The surface this binder covers is made of loops and short stretches of helix, with ring-shaped side chains lying among polar and charged ones. It belongs to nicotinamide-nucleotide adenylyltransferase from Thermoplasmata, and the 85-residue minibinder meets it mainly with its N-terminal loop and first helix. All structures and binding effects here come from calculation, not experiment.

Target sequence: MNALFIGRFQPFHNGHLKVIEEASKHYKIIIIGIGSSQYSNTIENPFSDIERKFMIDKTLKERKIKNYKIIFIPDIHNPPKWVDHVLTIFSDFDIVLSNNDFTGKLFSEKGFIVKKTLLYNKERYSGKIIRNKIMKNEMWEELVPKEVFNFIKSKNGEERIRSLSR

Starting design: GSDRFGGFGISPEIHANFNLEELKEELENLSNWLEWLRKMMRELEAKGKEDSDEYKEAREQYEYVKERYEELKERYEEMKEEEEQ

Modelled complex:
């Protein structure tokens, strides 16, 4: 049984990692869908699809998690058609893992089993919270895997995010 | 734009380089989104849930998408006129 887990991963954070770590024990393959994959260098999407994939790959390899596949899901601004759009990209999954009520509703309306990810504190871990902390020069290192922190530092990603907000 | 809807946010920069065909396709997408939201709001109204967080979020989303739709439609008509000249 394969599971689909979609997020923007802007950036990939410890909440995402907890979901994937737990899912890797229960599913044959975890399909990690990088949403909004066509966008980069914007306030809402500072990192490219390839950069996001690199951060996820690096993190999961360090944890010796091998049963995953990364796909790219470009946005379409048409929610009723979005699940069909995903299926044209990749259809070999049985269950959807989601903490996002909007995404979950779209899949459930199309008859998919959607499981909420209970290992993940949304009030502490979100890409928006992390990006906001970076913009305000607040502490964010503990919210992400070390591989993500190191990548963002190595690419001057903090300044990238701050300059985009100006 | 904010990240309002799990990655479905619409920023002006997304449309900056669209050609005429891409603008037309996007207008169709946004129109379908608006219709879907109207249906959702009507269903919630029928259940007496106009004060719910779900309804308020749908209304906010509707106004945001409508504004983007109207901006994009104006740009589409301008480009269409330029190509037909």
């Amino acid at each position: 049984m394969n599971a689909l887990f979609i997020g923007r991963f802007q950036p990939f954070h410890n909440g995402h990692l907890k979901v994937i770590e737990e899912a890797s024990k229960h599913y044959k393959i975890i399909i990690i869908g990088i949403g909004s994959s066509q966008y980069s260098n914007t306030i809402e999407n500072p990192f490219s699809d390839i950069e996001r994939k690199f951060m996820i790959d690096k993190t999961l390899k360090e944890r010796k998690i091998k049963n995953y596949k990364i796909i790219f899901i470009p946005d379409i601004h048409n929610p009723p058609k979005w699940v069909d759009h995903v299926l044209t990209i990749f259809s070999d999954f049985d269950i959807v893992l989601s903490n996002n009520d909007f995404t979950g509703k779209l899949f459930s309306e199309k008859g998919f089993i959607v499981k909420k990810t209970l290992l993940y504190n949304k009030e502490r871990y979100s890409g928006k919270i992390i990006r906001n902390k970076i913009m305000k020069n607040e502490m964010w290192e503990e919210l992400v895997p070390k591989e993500v922190f190191n990548f963002i530092k190595s690419k001057n990603g903090e300044e990238r995010i701050r300059s985009l907000s100006r | 734009g904010s990240d309002r809807f799990g990655g479905f946010g619409i920023s002006p920069e997304i449309h900056a380089n669209f050609n005429l065909e891409e603008l037309k396709e996007e207008l169709e997408n946004l129109s379908n989104w608006l219709e879907w939201l109207r249906k959702m709001m009507r269903e919630l109204e029928a259940k007496g849930k106009e004060d719910s967080d779900e309804y308020k979020e749908a209304r906010e989303q509707y106004e945001y998408v409508k504004e983007r739709y109207e901006e994009l439609k104006e740009r589409y008509e301008e480009m269409k006129e330029e190509e037909e000249q």

Each trial mutates the working design, the best so far, and is compared with it.

The first trial changes aspartate 3 to alanine in the loop and leucine 30 to threonine in the first helix. This binder is predicted to bind less tightly. Alanine gives up a salt bridge to the target's Arg8, while position 30 only grazes the target's His77 either way. The lost charge pair is a plausible cause, though the mutations are not separated.

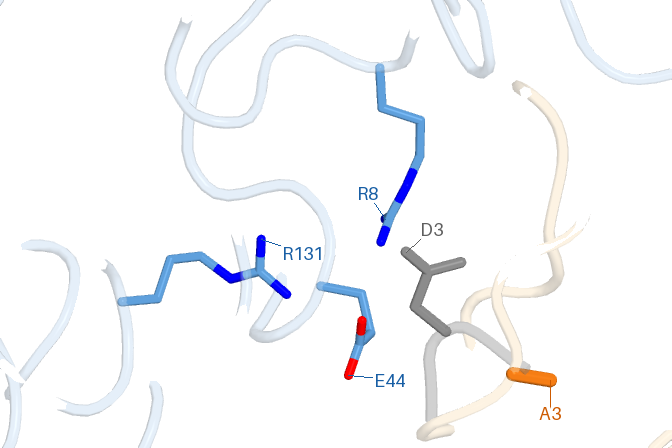
Aspartate 3 to alanine near the target's Arg8, Glu44 and Arg131, with the old side chain gray, the new one orange and target residues blue. Throughout, dashed lines are the polar contacts of just the one model drawn; the description keeps to bonds found in a majority of the models.

When glutamine 61 is changed to methionine in the second helix, predicted binding weakens sharply. The glutamine only brushes the target's Phe102, and the variant has no reliable placement. So light a contact does not explain the loss.

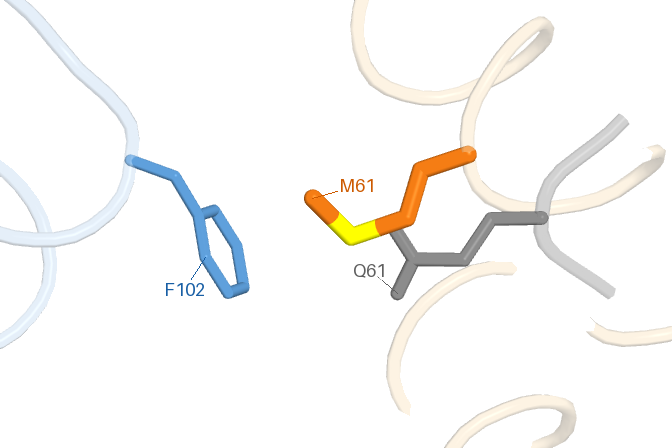
Glutamine 61 to methionine beside the target's Phe102.

Changing isoleucine 14 to leucine in the loop and tryptophan 36 to phenylalanine in the first helix is predicted to leave binding about the same. Leucine keeps the contact with the target's Tyr39 but loses His77. Phenylalanine, like tryptophan, lies against the target's Pro79, Pro80, Phe102 and Leu106, so a smaller ring seems able to cover this nonpolar patch. The starting design stays.

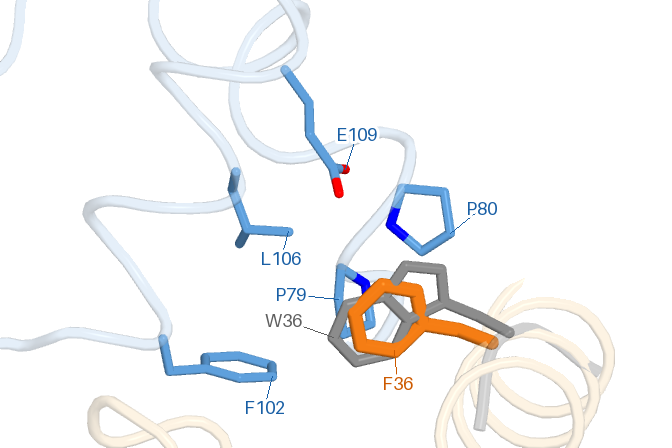
Tryptophan 36 to phenylalanine among the target's Pro79, Pro80, Phe102 and Leu106.

Calculations indicate that leucine 30 to proline with tryptophan 36 to tyrosine strongly disfavors the complex. No dependable binding arrangement emerges. Proline may disrupt the first helix, or tyrosine's hydroxyl may suit the nonpolar patch poorly; this trial cannot tell which.

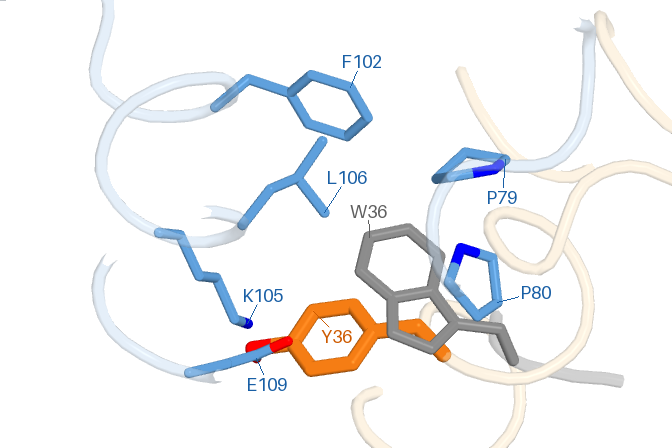
Tryptophan 36 to tyrosine, overlaid on the earlier pose near the target's Pro79, Pro80, Phe102 and Leu106.

With glycine 7 to aspartate in the loop and asparagine 32 to serine in the first helix, the modelled grip tightens. The binder shifts, and its Asp7, replacing a glycine whose backbone hydrogen-bonded to the target's Ser36, takes over the Arg8 salt bridge from Asp3. Ser32 only skims the target's Asn78 and Pro80, where asparagine rested against Asn78. Neither mutation can be credited alone, and both enter the working design.

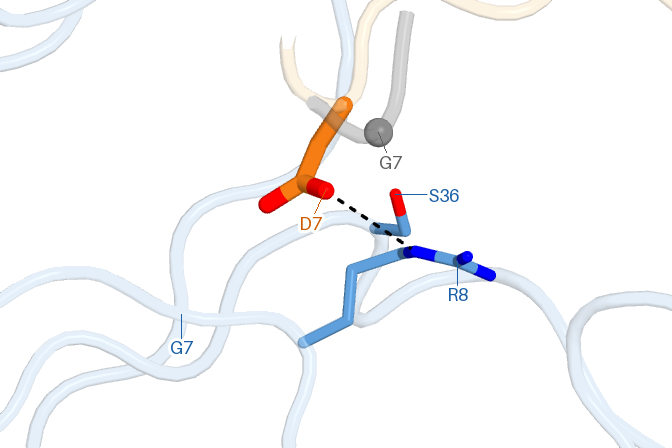
Glycine 7 to aspartate near the target's Gly7, Arg8 and Ser36.

Next come phenylalanine 8 to serine in the loop and asparagine 29 to valine in the first helix. The predicted outcome is a steep decline, with no trustworthy placement. Serine is too small and polar to replace a ring nestled against the target's Trp82, Phe102 and Leu106, and valine's side chain cannot hydrogen-bond to the target's Asn78. Either loss could be responsible.

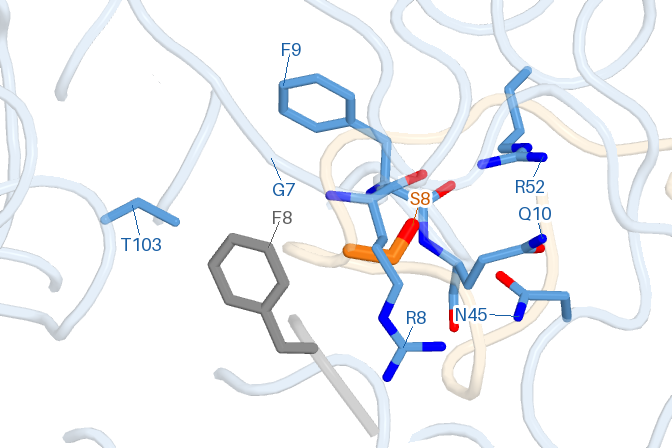
Phenylalanine 8 to serine, overlaid on the earlier pose near the target's Arg8, Phe9 and Thr103.

Following serine 32 to aspartate, the binder is expected to bind more tightly. Where serine hardly reached the target, aspartate presses against its Asn78, hydrogen-bonds to it and forms a salt bridge with its Lys81. A carboxylate appears well matched to a neighboring amide and positive charge. Asp32 is carried forward.

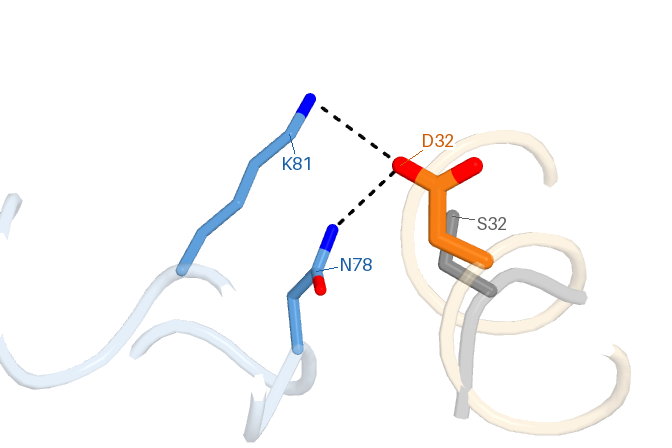
Serine 32 to aspartate beside the target's Asn78 and Lys81.

When glutamate 26 to aspartate in the first helix is combined with glutamate 54 to arginine in the second, modelled binding weakens greatly. Aspartate, one carbon shorter, loses the hydrogen bond and packing with the target's His77. Arginine puts a positive charge near the target's Lys105, which glutamate touched lightly. The binder also shifts, and both lost reach and repulsion may contribute.

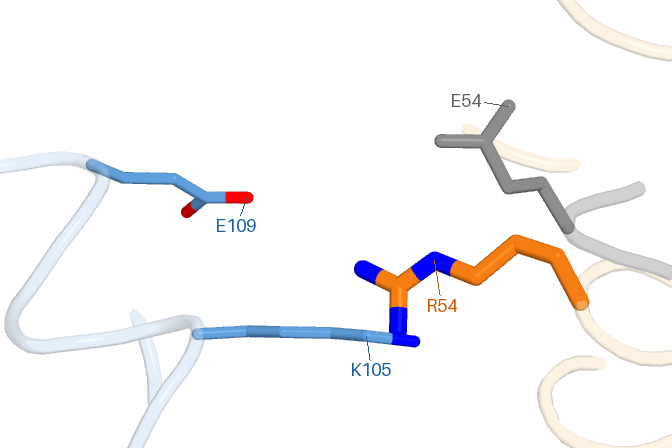
Glutamate 54 to arginine near the target's Lys105 and Glu109.

On its own, isoleucine 14 to glutamate is predicted to weaken binding. Glutamate still lies against the target's Tyr39 and even adds a hydrogen bond to it. That bond perhaps fails to repay the cost of partly shielding a charge from water.

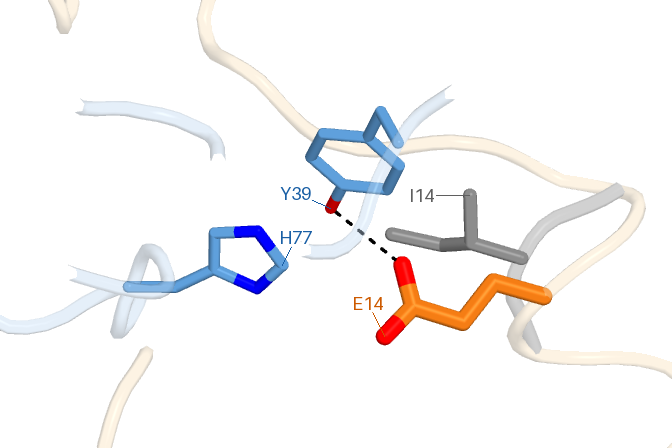
Isoleucine 14 to glutamate near the target's Tyr39 and His77.

Calculations indicate that aspartate 3 to threonine with arginine 4 to serine is roughly neutral. Neither original loop residue has a lasting target contact in the working design, and Ser4 gains only a faint touch on the target's Phe102. With Asp3 no longer paired to Arg8, there seems little to lose. The pair is not kept.

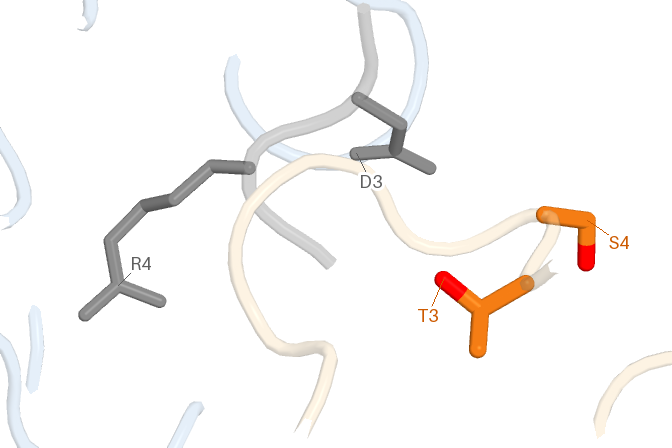
Aspartate 3 to threonine and arginine 4 to serine, with no target residue close enough to draw.

With tryptophan 33 to glutamine in the first helix, the predicted grip loosens severely. The broad ring rested on the target's His77 and Pro79, and without it the binder finds no convincing placement. A flexible polar side chain probably cannot replace that flat surface.

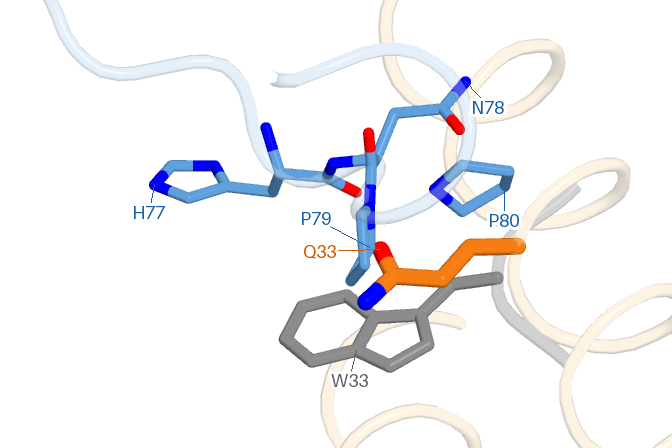
Tryptophan 33 to glutamine, overlaid on the earlier pose by the target's His77, Asn78, Pro79 and Pro80.

The next mutation is serine 11 to aspartate in the loop, and the computed outcome is an improvement. Serine had no persistent contact, whereas aspartate hydrogen-bonds to the target's Thr42 and Asn45 and sits against Thr42 and Glu44. The binder's Glu13 also settles onto the target's Thr42 and Ile43, hydrogen-bonding to the Ile43 backbone. This network seems to outweigh any repulsion from Glu44. Asp11 joins the working design.

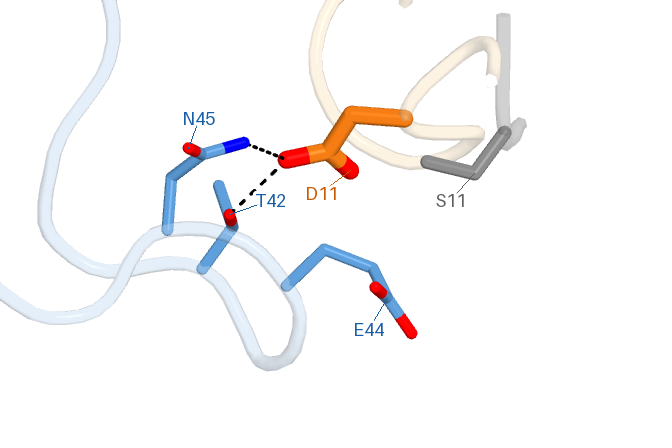
Serine 11 to aspartate among the target's Thr42, Glu44 and Asn45.

Following serine 2 to histidine in the loop and glutamate 26 to alanine, the binder is expected to bind far less tightly. Histidine leans on the target's Glu44, which serine only grazed, while the binder's Asp11 loses that contact and Glu13 leaves Ile43. Alanine abandons the target's His77. Both substitutions at position 26 thus break the same hydrogen bond, though neither is tested alone.

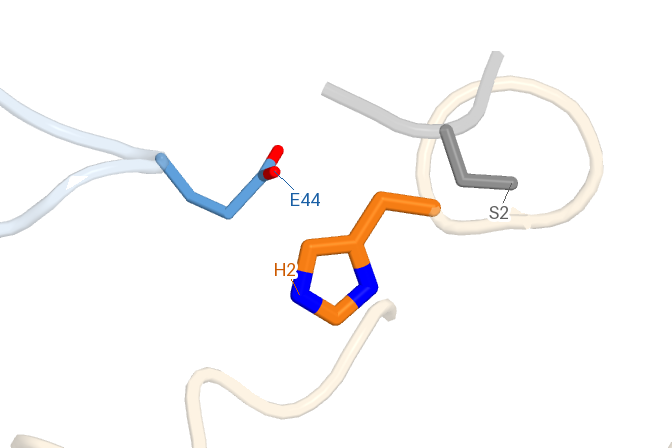
Serine 2 to histidine beside the target's Glu44.

When isoleucine 14 to glutamate is paired with histidine 15 to leucine, predicted binding weakens. Leu15 just reaches the target's Tyr39, where histidine had no stable contact. Glu14 stays on Tyr39 and hydrogen-bonds to the target's Thr42 and Asn45, but the binder's Asp11 loses its bonds to both. The two carboxylates appear to compete for partners.

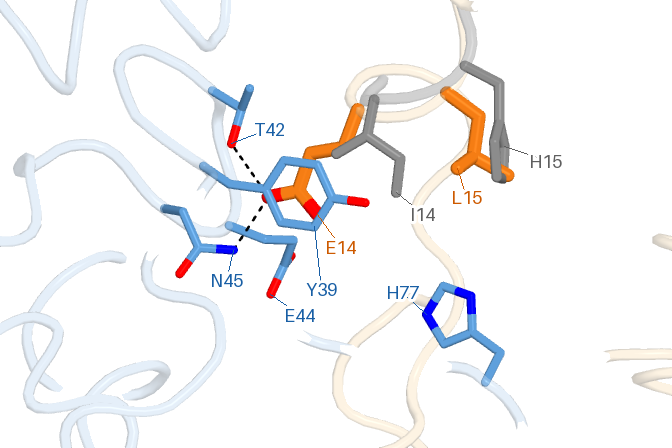
Isoleucine 14 to glutamate and histidine 15 to leucine near the target's Tyr39, Thr42, Glu44, Asn45 and His77.

Combining aspartate 3 to phenylalanine with isoleucine 14 to glutamate is predicted to weaken binding greatly. Position 3 loses the backbone hydrogen bond it now makes to the target's Asn100, and the ring finds no steady partner. Glu14 hydrogen-bonds to the target's Tyr39, while the binder's Asp11 loses Glu44 and Asn45. Glu14 accompanies a predicted decline each time, though Phe3 may add to this one.

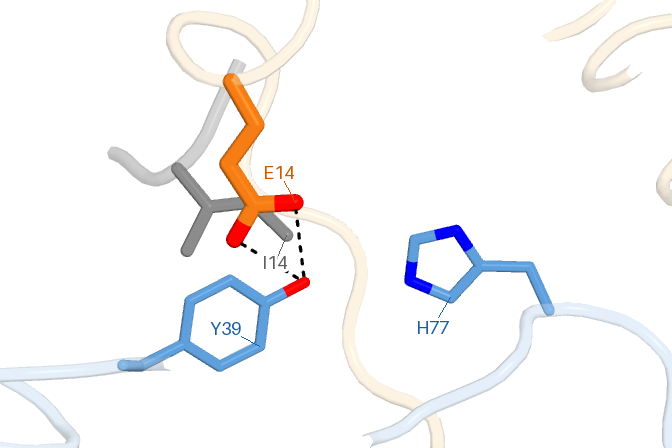
Isoleucine 14 to glutamate beside the target's Tyr39 and His77.

The best design overall carries aspartates at positions 7, 11 and 32. Its interface is modelled with confidence, and it is predicted to bind far better than the starting design.

Final design: GSDRFGDFGIDPEIHANFNLEELKEELENLSDWLEWLRKMMRELEAKGKEDSDEYKEAREQYEYVKERYEELKERYEEMKEEEEQ

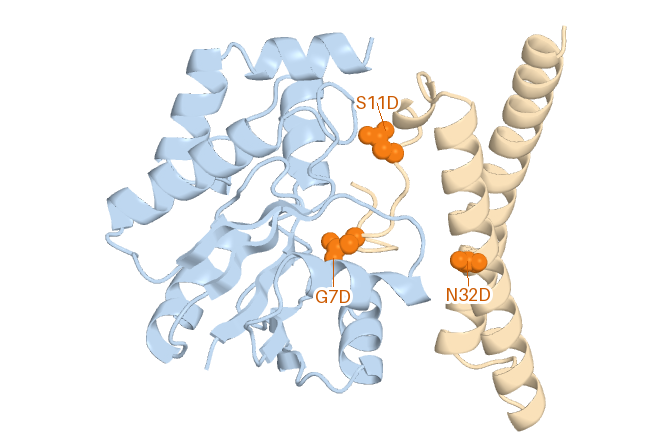
The final complex, with the target pale blue, the binder pale orange and side chains that differ from the start as orange spheres.

For this target, the predictions favor an aromatic core with well-placed polar contacts around it. The binder's Phe8 and Trp36 cover the patch around the target's Pro79, Phe102 and Leu106, and phenylalanine appears acceptable at 36. Trp33 supplies a broad ring against the target's His77 and Pro79, and position 14 prefers a nonpolar side chain against the target's Tyr39.

At the rim, the clearest predicted gains come from Asp11, facing the target's Thr42 and Asn45, and Asp32, facing its Asn78 and Lys81. Asp7 has weaker support, since it arrives with another mutation and its Arg8 salt bridge is absent from the final model. The predictions also favor keeping the binder's Glu26 for His77, Asn29 for Asn78 and Glu54 for Lys105, on evidence from paired mutations, and Gln61 beside Phe102. They count against polar replacements for the core rings, glutamate at 14 and methionine at 61 and, less certainly, proline in the first helix and a positive charge facing the target's Lys105.